Interviewer: The site on this NUDIX domain-containing protein from Bacillales mixes exposed hydrophobic side chains with charged ones, so a binder has to cover the first while accommodating the second.

The target is: MNHPIRVKAGALIIQDQKVLLAKFKDENGIHYNLPGGGVEKGESTSEAAVREAKEEAGVDVIVANLAFIYEYAPHQNDYIFGNTPNLSLFFDCRISGMDSPLPDSPDLNQVGAEWILIVKLETITLYPKIQPQIKAYAAGLYSADLIEESRLGK

The starting nanobody, numbered sequentially along its chain, is: EVQLVESGGGLVQAGGSLRLSCAASGFTSSNYLMTWYRQAPGKEREWVAAILHTGRTNYADSVKGRFTISRDNSKNTVYLQMNSLKPEDTAVYYCNVLDLDGEEEEGDYWGQGTQVTVSS

Computed backbone of the complex, before any changes:
């Protein structure tokens, strides 16, 4: 059976030359993602980004604009992230409320959230591996582009 | 192997000018971002100015109107012209290149840095 494209939404939260990332630990070690996840029944993509920022990063945000779109096509990527194709919309988000503890039921394997200096993004494991695009976006020289997993660095 | 070599740092009086150079070798990507950062003693490394492979540029607010980033493709070199220097511009200045195509083994390359000291 074909897997339809799953729509996901996430938050790019940049403040004081840092980006806020969700932190995970699994059998392969520590890795990070932008806060994000599947769009749920009854919500828009921007509402999903706001919800995911709260759930995975513990912050209330407002959406400023679309930063970029990421696509995972399994057949082009040796199914490294599974069988489900996805299209993730990452929104530039601004914190509007104070920090709060992560919800009681964070994603499986999530161990926290962390502000990471953008200049140090190459020192961490980030999925998808879009450190260059985050840095270019933060520099004001990149936006509204489609980032395909098959074109990212190994 | 990609290498970045900065030069042009030195001691200058406030109000003076310096031009930094960053010579790149071994870099083959056509889609890239070249960035100048600086780090003052006891502070985090901070973004200063960037130039995209298309020639588009951007600057930190603290240096707008005083600093100009440019490049010379024939020499594979990026420059930072620093005018109207202030004591708060004192820092080690670093050149950085980002590969936006994924063609290089690393996505991020750094030079060794060059010291800029602005005396009052």
């Amino acid at each position: 059976m074909n897997h339809p494209i799953r729509v996901k939404a996430g938050a790019l939260i940049i403040q004081d030359q840092k980006v806020l990332l969700a932190k995970f630990k699994d059998e392969n070690g520590i890795h990070y993602n932008l806060p994000g996840g599947g769009v749920e029944k009854g919500e828009s993509t921007s509402e999903a980004a706001v919800r995911e920022a709260k759930e995975e990063a513990g912050v209330d945000v407002i959406v400023a604009n679309l930063a970029f779109i990421y696509e995972y096509a399994p057949h082009q990527n040796d199914y490294i992230f599974g069988n489900t194709p996805n299209l993730s919309l990452f929104f530039d988000c601004r914190i509007s409320g104070m920090d709060s503890p992560l919800p009681d039921s964070p994603d499986l394997n999530q161990v926290g959230a962390e502000w990471i200096l953008i200049v140090k993004l190459e020192t961490i494991t980030l999925y998808p591996k879009i450190q260059p695009q985050i840095k270019a976006y933060a520099a004001g020289l990149y936006s509204a582009d489609l980032i395909e997993e098959s074109r990212l660095g190994k | 192997e990609v290498q970045l070599v900065e030069s042009g740092g030195g001691l200058v009086q406030a109000g003076g000018s310096l031009r930094l150079s960053c010579a790149a070798s071994g870099f083959t990507s056509s889609n890239y971002l070249m960035t100048w950062y600086r780090q003052a003693p006891g502070k985090e490394r901070e973004w200063v100015a960037a130039i995209l492979h298309t020639g588009r540029t951007n600057y930190a607010d603290s240096v707008k109107g005083r600093f100009t980033i440019s490049r010379d493709n024939s020499k594979n070199t990026v420059y930072l012209q620093m005018n109207s220097l202030k004591p708060e511009d004192t820092a080690v200045y670093y050149c950085n290149v980002l590969d936006l195509d994924g063609e290089e083994e690393e996505g991020d390359y750094w030079g060794q840095g060059t010291q800029v000291t602005v005396s009052s």

What is our evidence?

Designer: Every structure and binding outcome here is computed rather than measured. Initially, binder Y37, R45 and W110 cover target V119. Binder L33, L52, R56 and N58 gather around target L141, while binder L98 and L100 meet target P132. Each step is compared with the baseline, the best design so far.

Interviewer: G107S changes a CDR3 glycine that grazes target E122 and P132. Its predicted effect on binding?

Designer: Positive, so S107 joins the baseline. Serine only brushes the same residues, leaving the gain unexplained by contacts. It may restrain the loop.

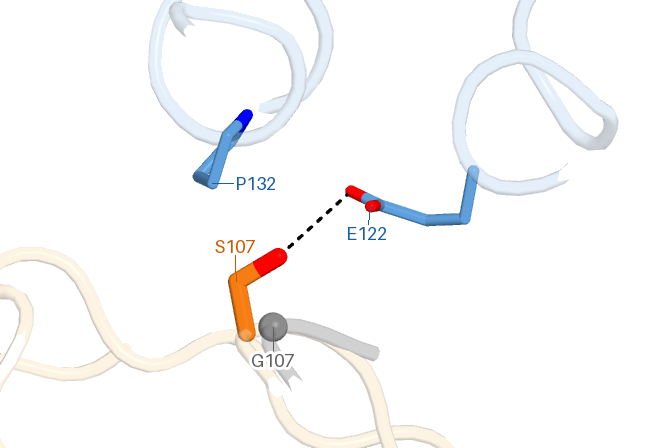
G107S beside target E122 and P132, with the old residue gray, the new one orange and the target's residues blue. Dashes in these pictures mark polar contacts in a single prediction; only those that persist from model to model count as bonds in the text.

Interviewer: In CDR3, G102 skims target R151, L152 and G153. Does G102E damage the interface?

Designer: Yes, binding likely suffers badly. No reliable pose emerges. Despite the nearby arginine, glutamate may crowd an already acidic loop or prevent a turn that glycine allows.

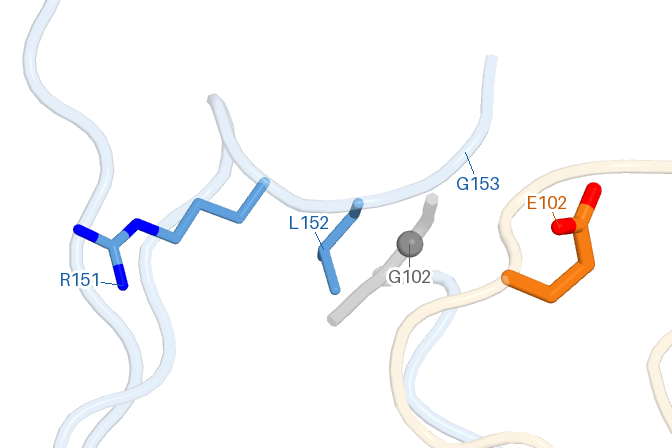
G102E with target R151, L152 and G153.

Interviewer: Its neighbour D101 forms a salt bridge with target R151. How do you rate D101E?

Designer: Neutral, most likely, and D101 stays. The longer acid loses the bridge, and binder R56 loses a hydrogen bond to the target's G140 backbone. Binder L100 gains packing against target A136, which may compensate.

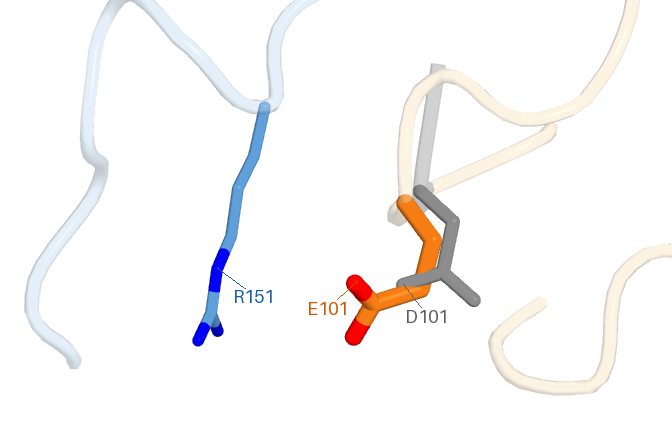
D101E with target R151.

Interviewer: R56, in CDR2, makes that hydrogen bond and lies against target L141. Does R56G improve affinity?

Designer: No, predicted affinity drops. Glycine hardly reaches L141, and the D101 bridge disappears too. Since the previous step tolerates losing both polar contacts, I suspect the missing cover over L141.

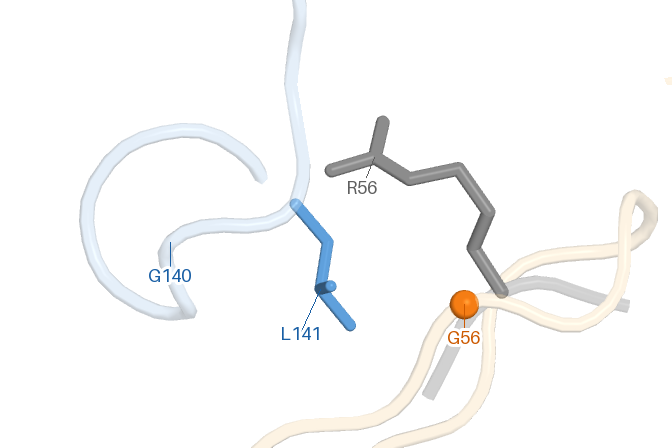
R56G with target G140 and L141.

Interviewer: Binder T57 has only slight contact with target L141. What does T57D do to complex formation?

Designer: It is predicted to leave it about the same, so T57 stays. Aspartate remains peripheral. The D101 bridge to target R151 vanishes again, suggesting that it contributes little.

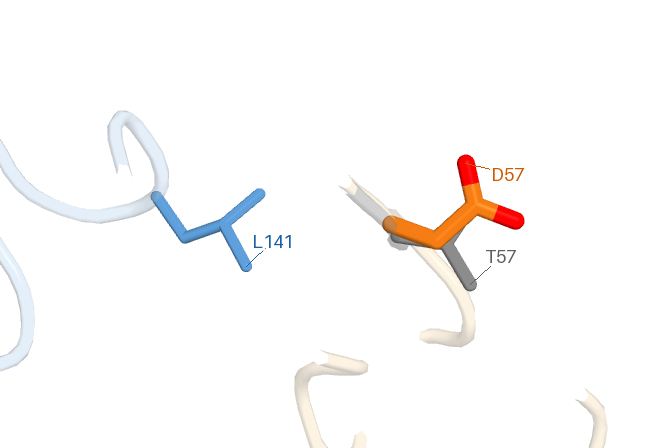
T57D with target L141.

Interviewer: L98, in CDR3, rests against target P132 and K135. What is the predicted effect of L98R?

Designer: Strongly negative, with no dependable placement of the binder. Arginine plausibly forces a long, positively charged side chain into a snug spot beside a lysine.

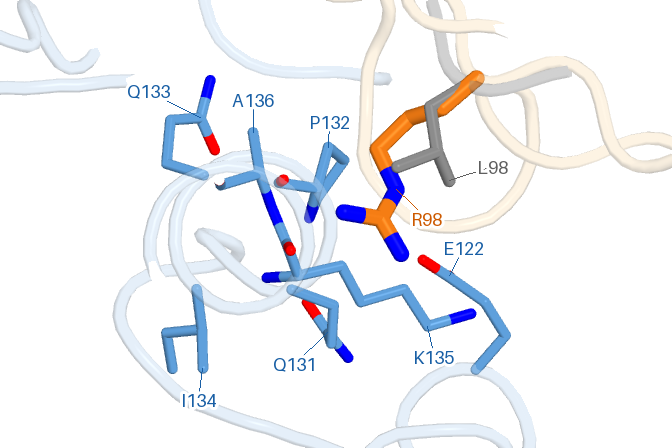
L98R laid onto the earlier design's pose, with target E122 and Q131 through A136.

Interviewer: Does L98F, replacing that same leucine with an aromatic ring, hurt the interface?

Designer: Yes, binding likely suffers severely, and the pose is again uncertain. Phenylalanine is uncharged, so limited room could explain both results. L98 remains.

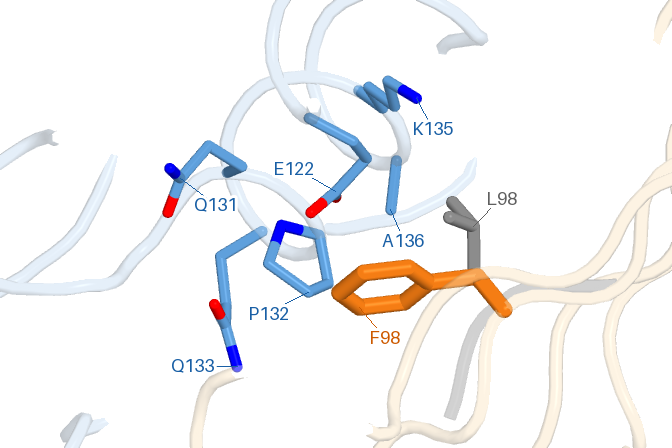
L98F laid onto the earlier design's pose, with target E122, Q131, P132, Q133, K135 and A136.

Interviewer: Now rate T57S+D108Y. Binder T57 grazes target L141, while D108 in CDR3 bridges to target K135 but presses against the like-charged E122.

Designer: Beneficial, most likely, and both edits enter the baseline. S57 still just brushes L141, while Y108 packs against E122, P132 and K135. Elsewhere, binder E104 gains a salt bridge to target K129, binder E103 meets target G153, and binder W47 forms a backbone hydrogen bond with target Q17. Trading charge repulsion for aromatic packing is a plausible reason, but neither edit is tested alone.

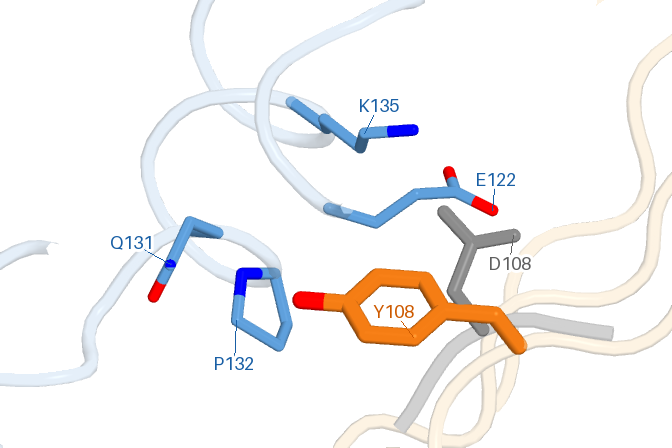
D108Y with target E122, Q131, P132 and K135.

Interviewer: Binder E104 now both packs and pairs with target K129. Does E104D raise affinity?

Designer: No, predicted affinity is steady, and E104 stays. Aspartate gives up the packing but keeps the salt bridge, so either acid seems adequate.

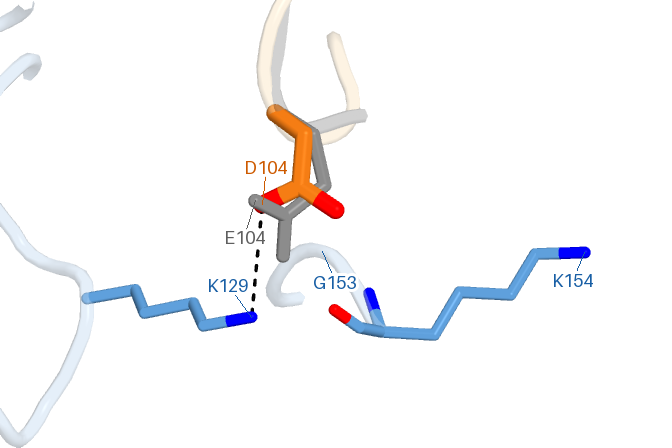
E104D with target K129, G153 and K154.

Interviewer: Binder S57 sits at the fringe of target L141. Predict the outcome of S57L.

Designer: Complex formation is predicted to be disfavoured. Leucine adds no real packing, while binder R56 loses its bond to target G140 and binder W110 loses contact with target E122. Threonine, aspartate and serine are all accommodated, so a larger, greasy residue may unsettle CDR2.

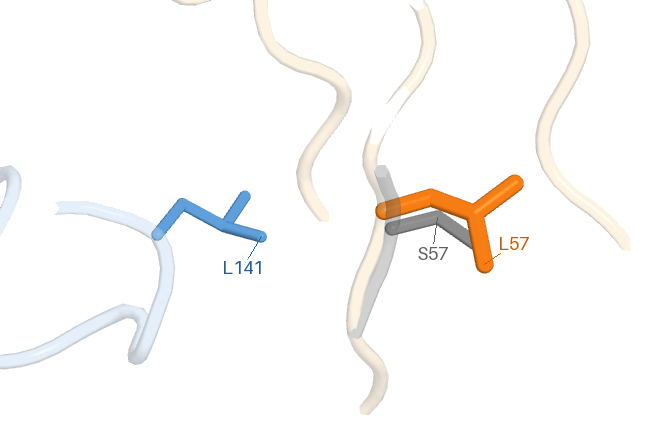
S57L with target L141.

Interviewer: L98V shortens the binder leucine lying against target P132 and K135. The predicted effect?

Designer: Positive, and V98 is carried forward. Valine keeps P132 but releases K135, and binder R56 gains a hydrogen bond to the target's L141 backbone. Some contacts go: binder L33 with target L141, W110 with target E122, and W47's hydrogen bond with target Q17. A compact side chain may let the surfaces settle better, consistent with the arginine and phenylalanine results.

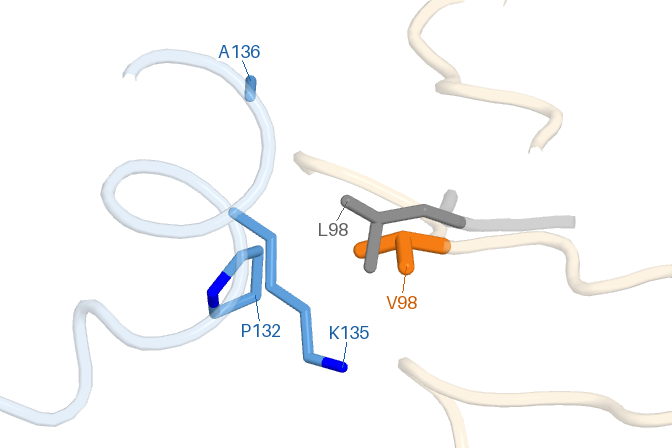
L98V with target P132, K135 and A136.

Interviewer: Binder R56 now covers target L141 and bonds to the backbone there and at G140, while V98 touches target P132. Does R56E+V98M damage the interface?

Designer: Yes, binding likely suffers greatly, with no trustworthy pose. Glutamate cannot donate arginine's hydrogen bonds, and methionine may overfill position 98. Either or both could be responsible.

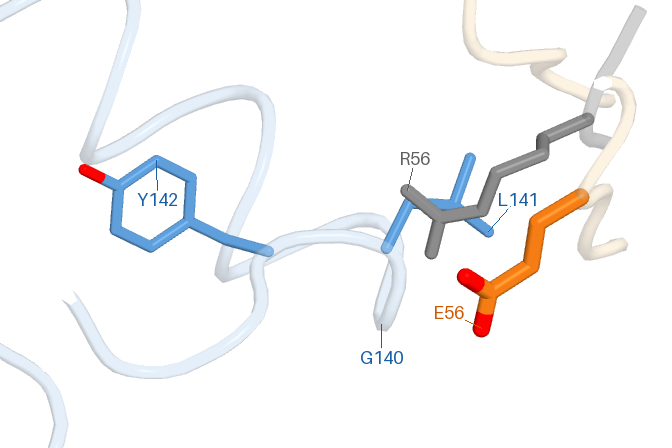
R56E with target G140, L141 and Y142.

Interviewer: L33, in CDR1, sits against target A136. L100, in CDR3, packs against target P132 and has a backbone hydrogen bond with Q133. Your rating for L33P+L100M?

Designer: Very harmful, most likely, so both leucines stay. The binder finds no convincing position. Proline could distort the backbone and remove packing, or methionine could fit poorly; this step cannot separate them.

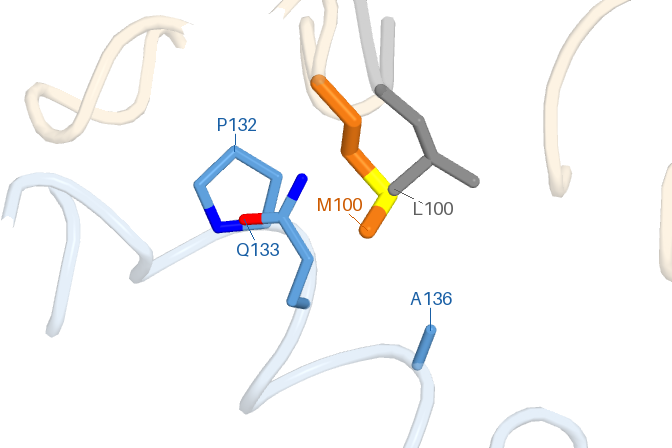
L100M laid onto the earlier design's pose, with target P132, Q133 and A136.

Interviewer: Does L33D, putting an acid where leucine meets target A136, improve affinity?

Designer: No, predicted affinity drops sharply, and no pose is credible. Burying a carboxylate against alanine's methyl group would cost hydration without supplying a partner, which suggests this spot needs hydrophobic packing.

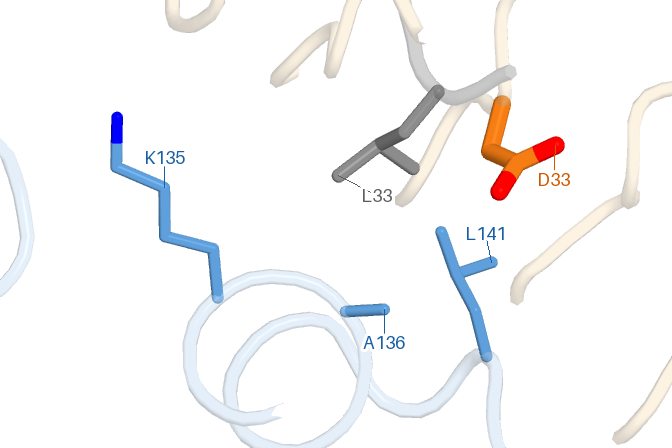
L33D with target K135, A136 and L141.

Interviewer: What about L100M alone, replacing the leucine that contacts target P132 and Q133?

Designer: It is predicted to leave complex formation essentially unaffected, so L100 stays. Methionine packs against target P132, Q133, A136 and Y142 but lacks the backbone hydrogen bond, perhaps an even trade. This points to L33P as the main problem in the earlier pair.

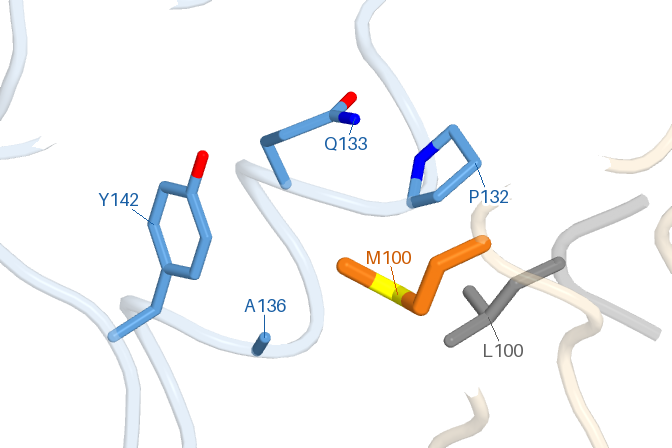
L100M with target P132, Q133, A136 and Y142.

Interviewer: Which design is best overall?

Designer: The one carrying T57S+L98V+G107S+D108Y. It has a confidently modelled interface and is predicted to bind far better than the start.

Its sequence is: EVQLVESGGGLVQAGGSLRLSCAASGFTSSNYLMTWYRQAPGKEREWVAAILHTGRSNYADSVKGRFTISRDNSKNTVYLQMNSLKPEDTAVYYCNVVDLDGEEEESYYWGQGTQVTVSS

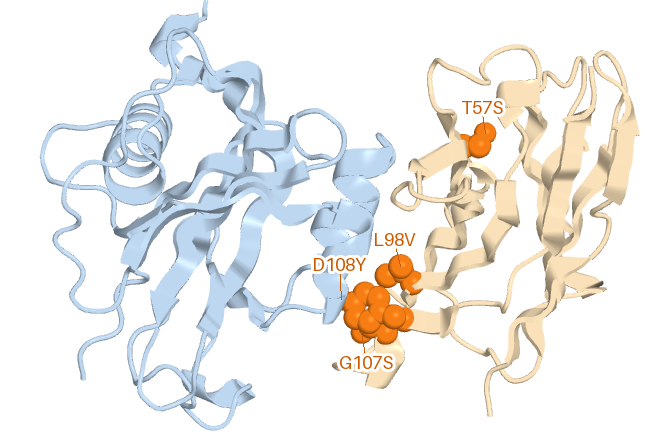
The final complex, with the target pale blue, the binder pale orange and the side chains that differ from the start as orange spheres.

Interviewer: What does this target want from a binder?

Designer: The predictions favour hydrophobic cover for target P132 and A136: compact valine at binder position 98, leucine at 33, and leucine or methionine at 100. They favour R56 over target L141, bonding to the nearby backbone, with a small polar residue at 57. Binder L52 and N58 also cover L141, and Y37 and W110 cover target V119, though no edit tests these.

In CDR3, the favoured design has glycine at 102, serine at 107, an acid at 104 facing target K129, and tyrosine at 108 across target E122, P132 and K135, although the tyrosine's benefit is seen only alongside T57S. The predictions argue against bulk at 98, aspartate or probably proline at 33, glycine at 56, leucine at 57 and glutamate at 102.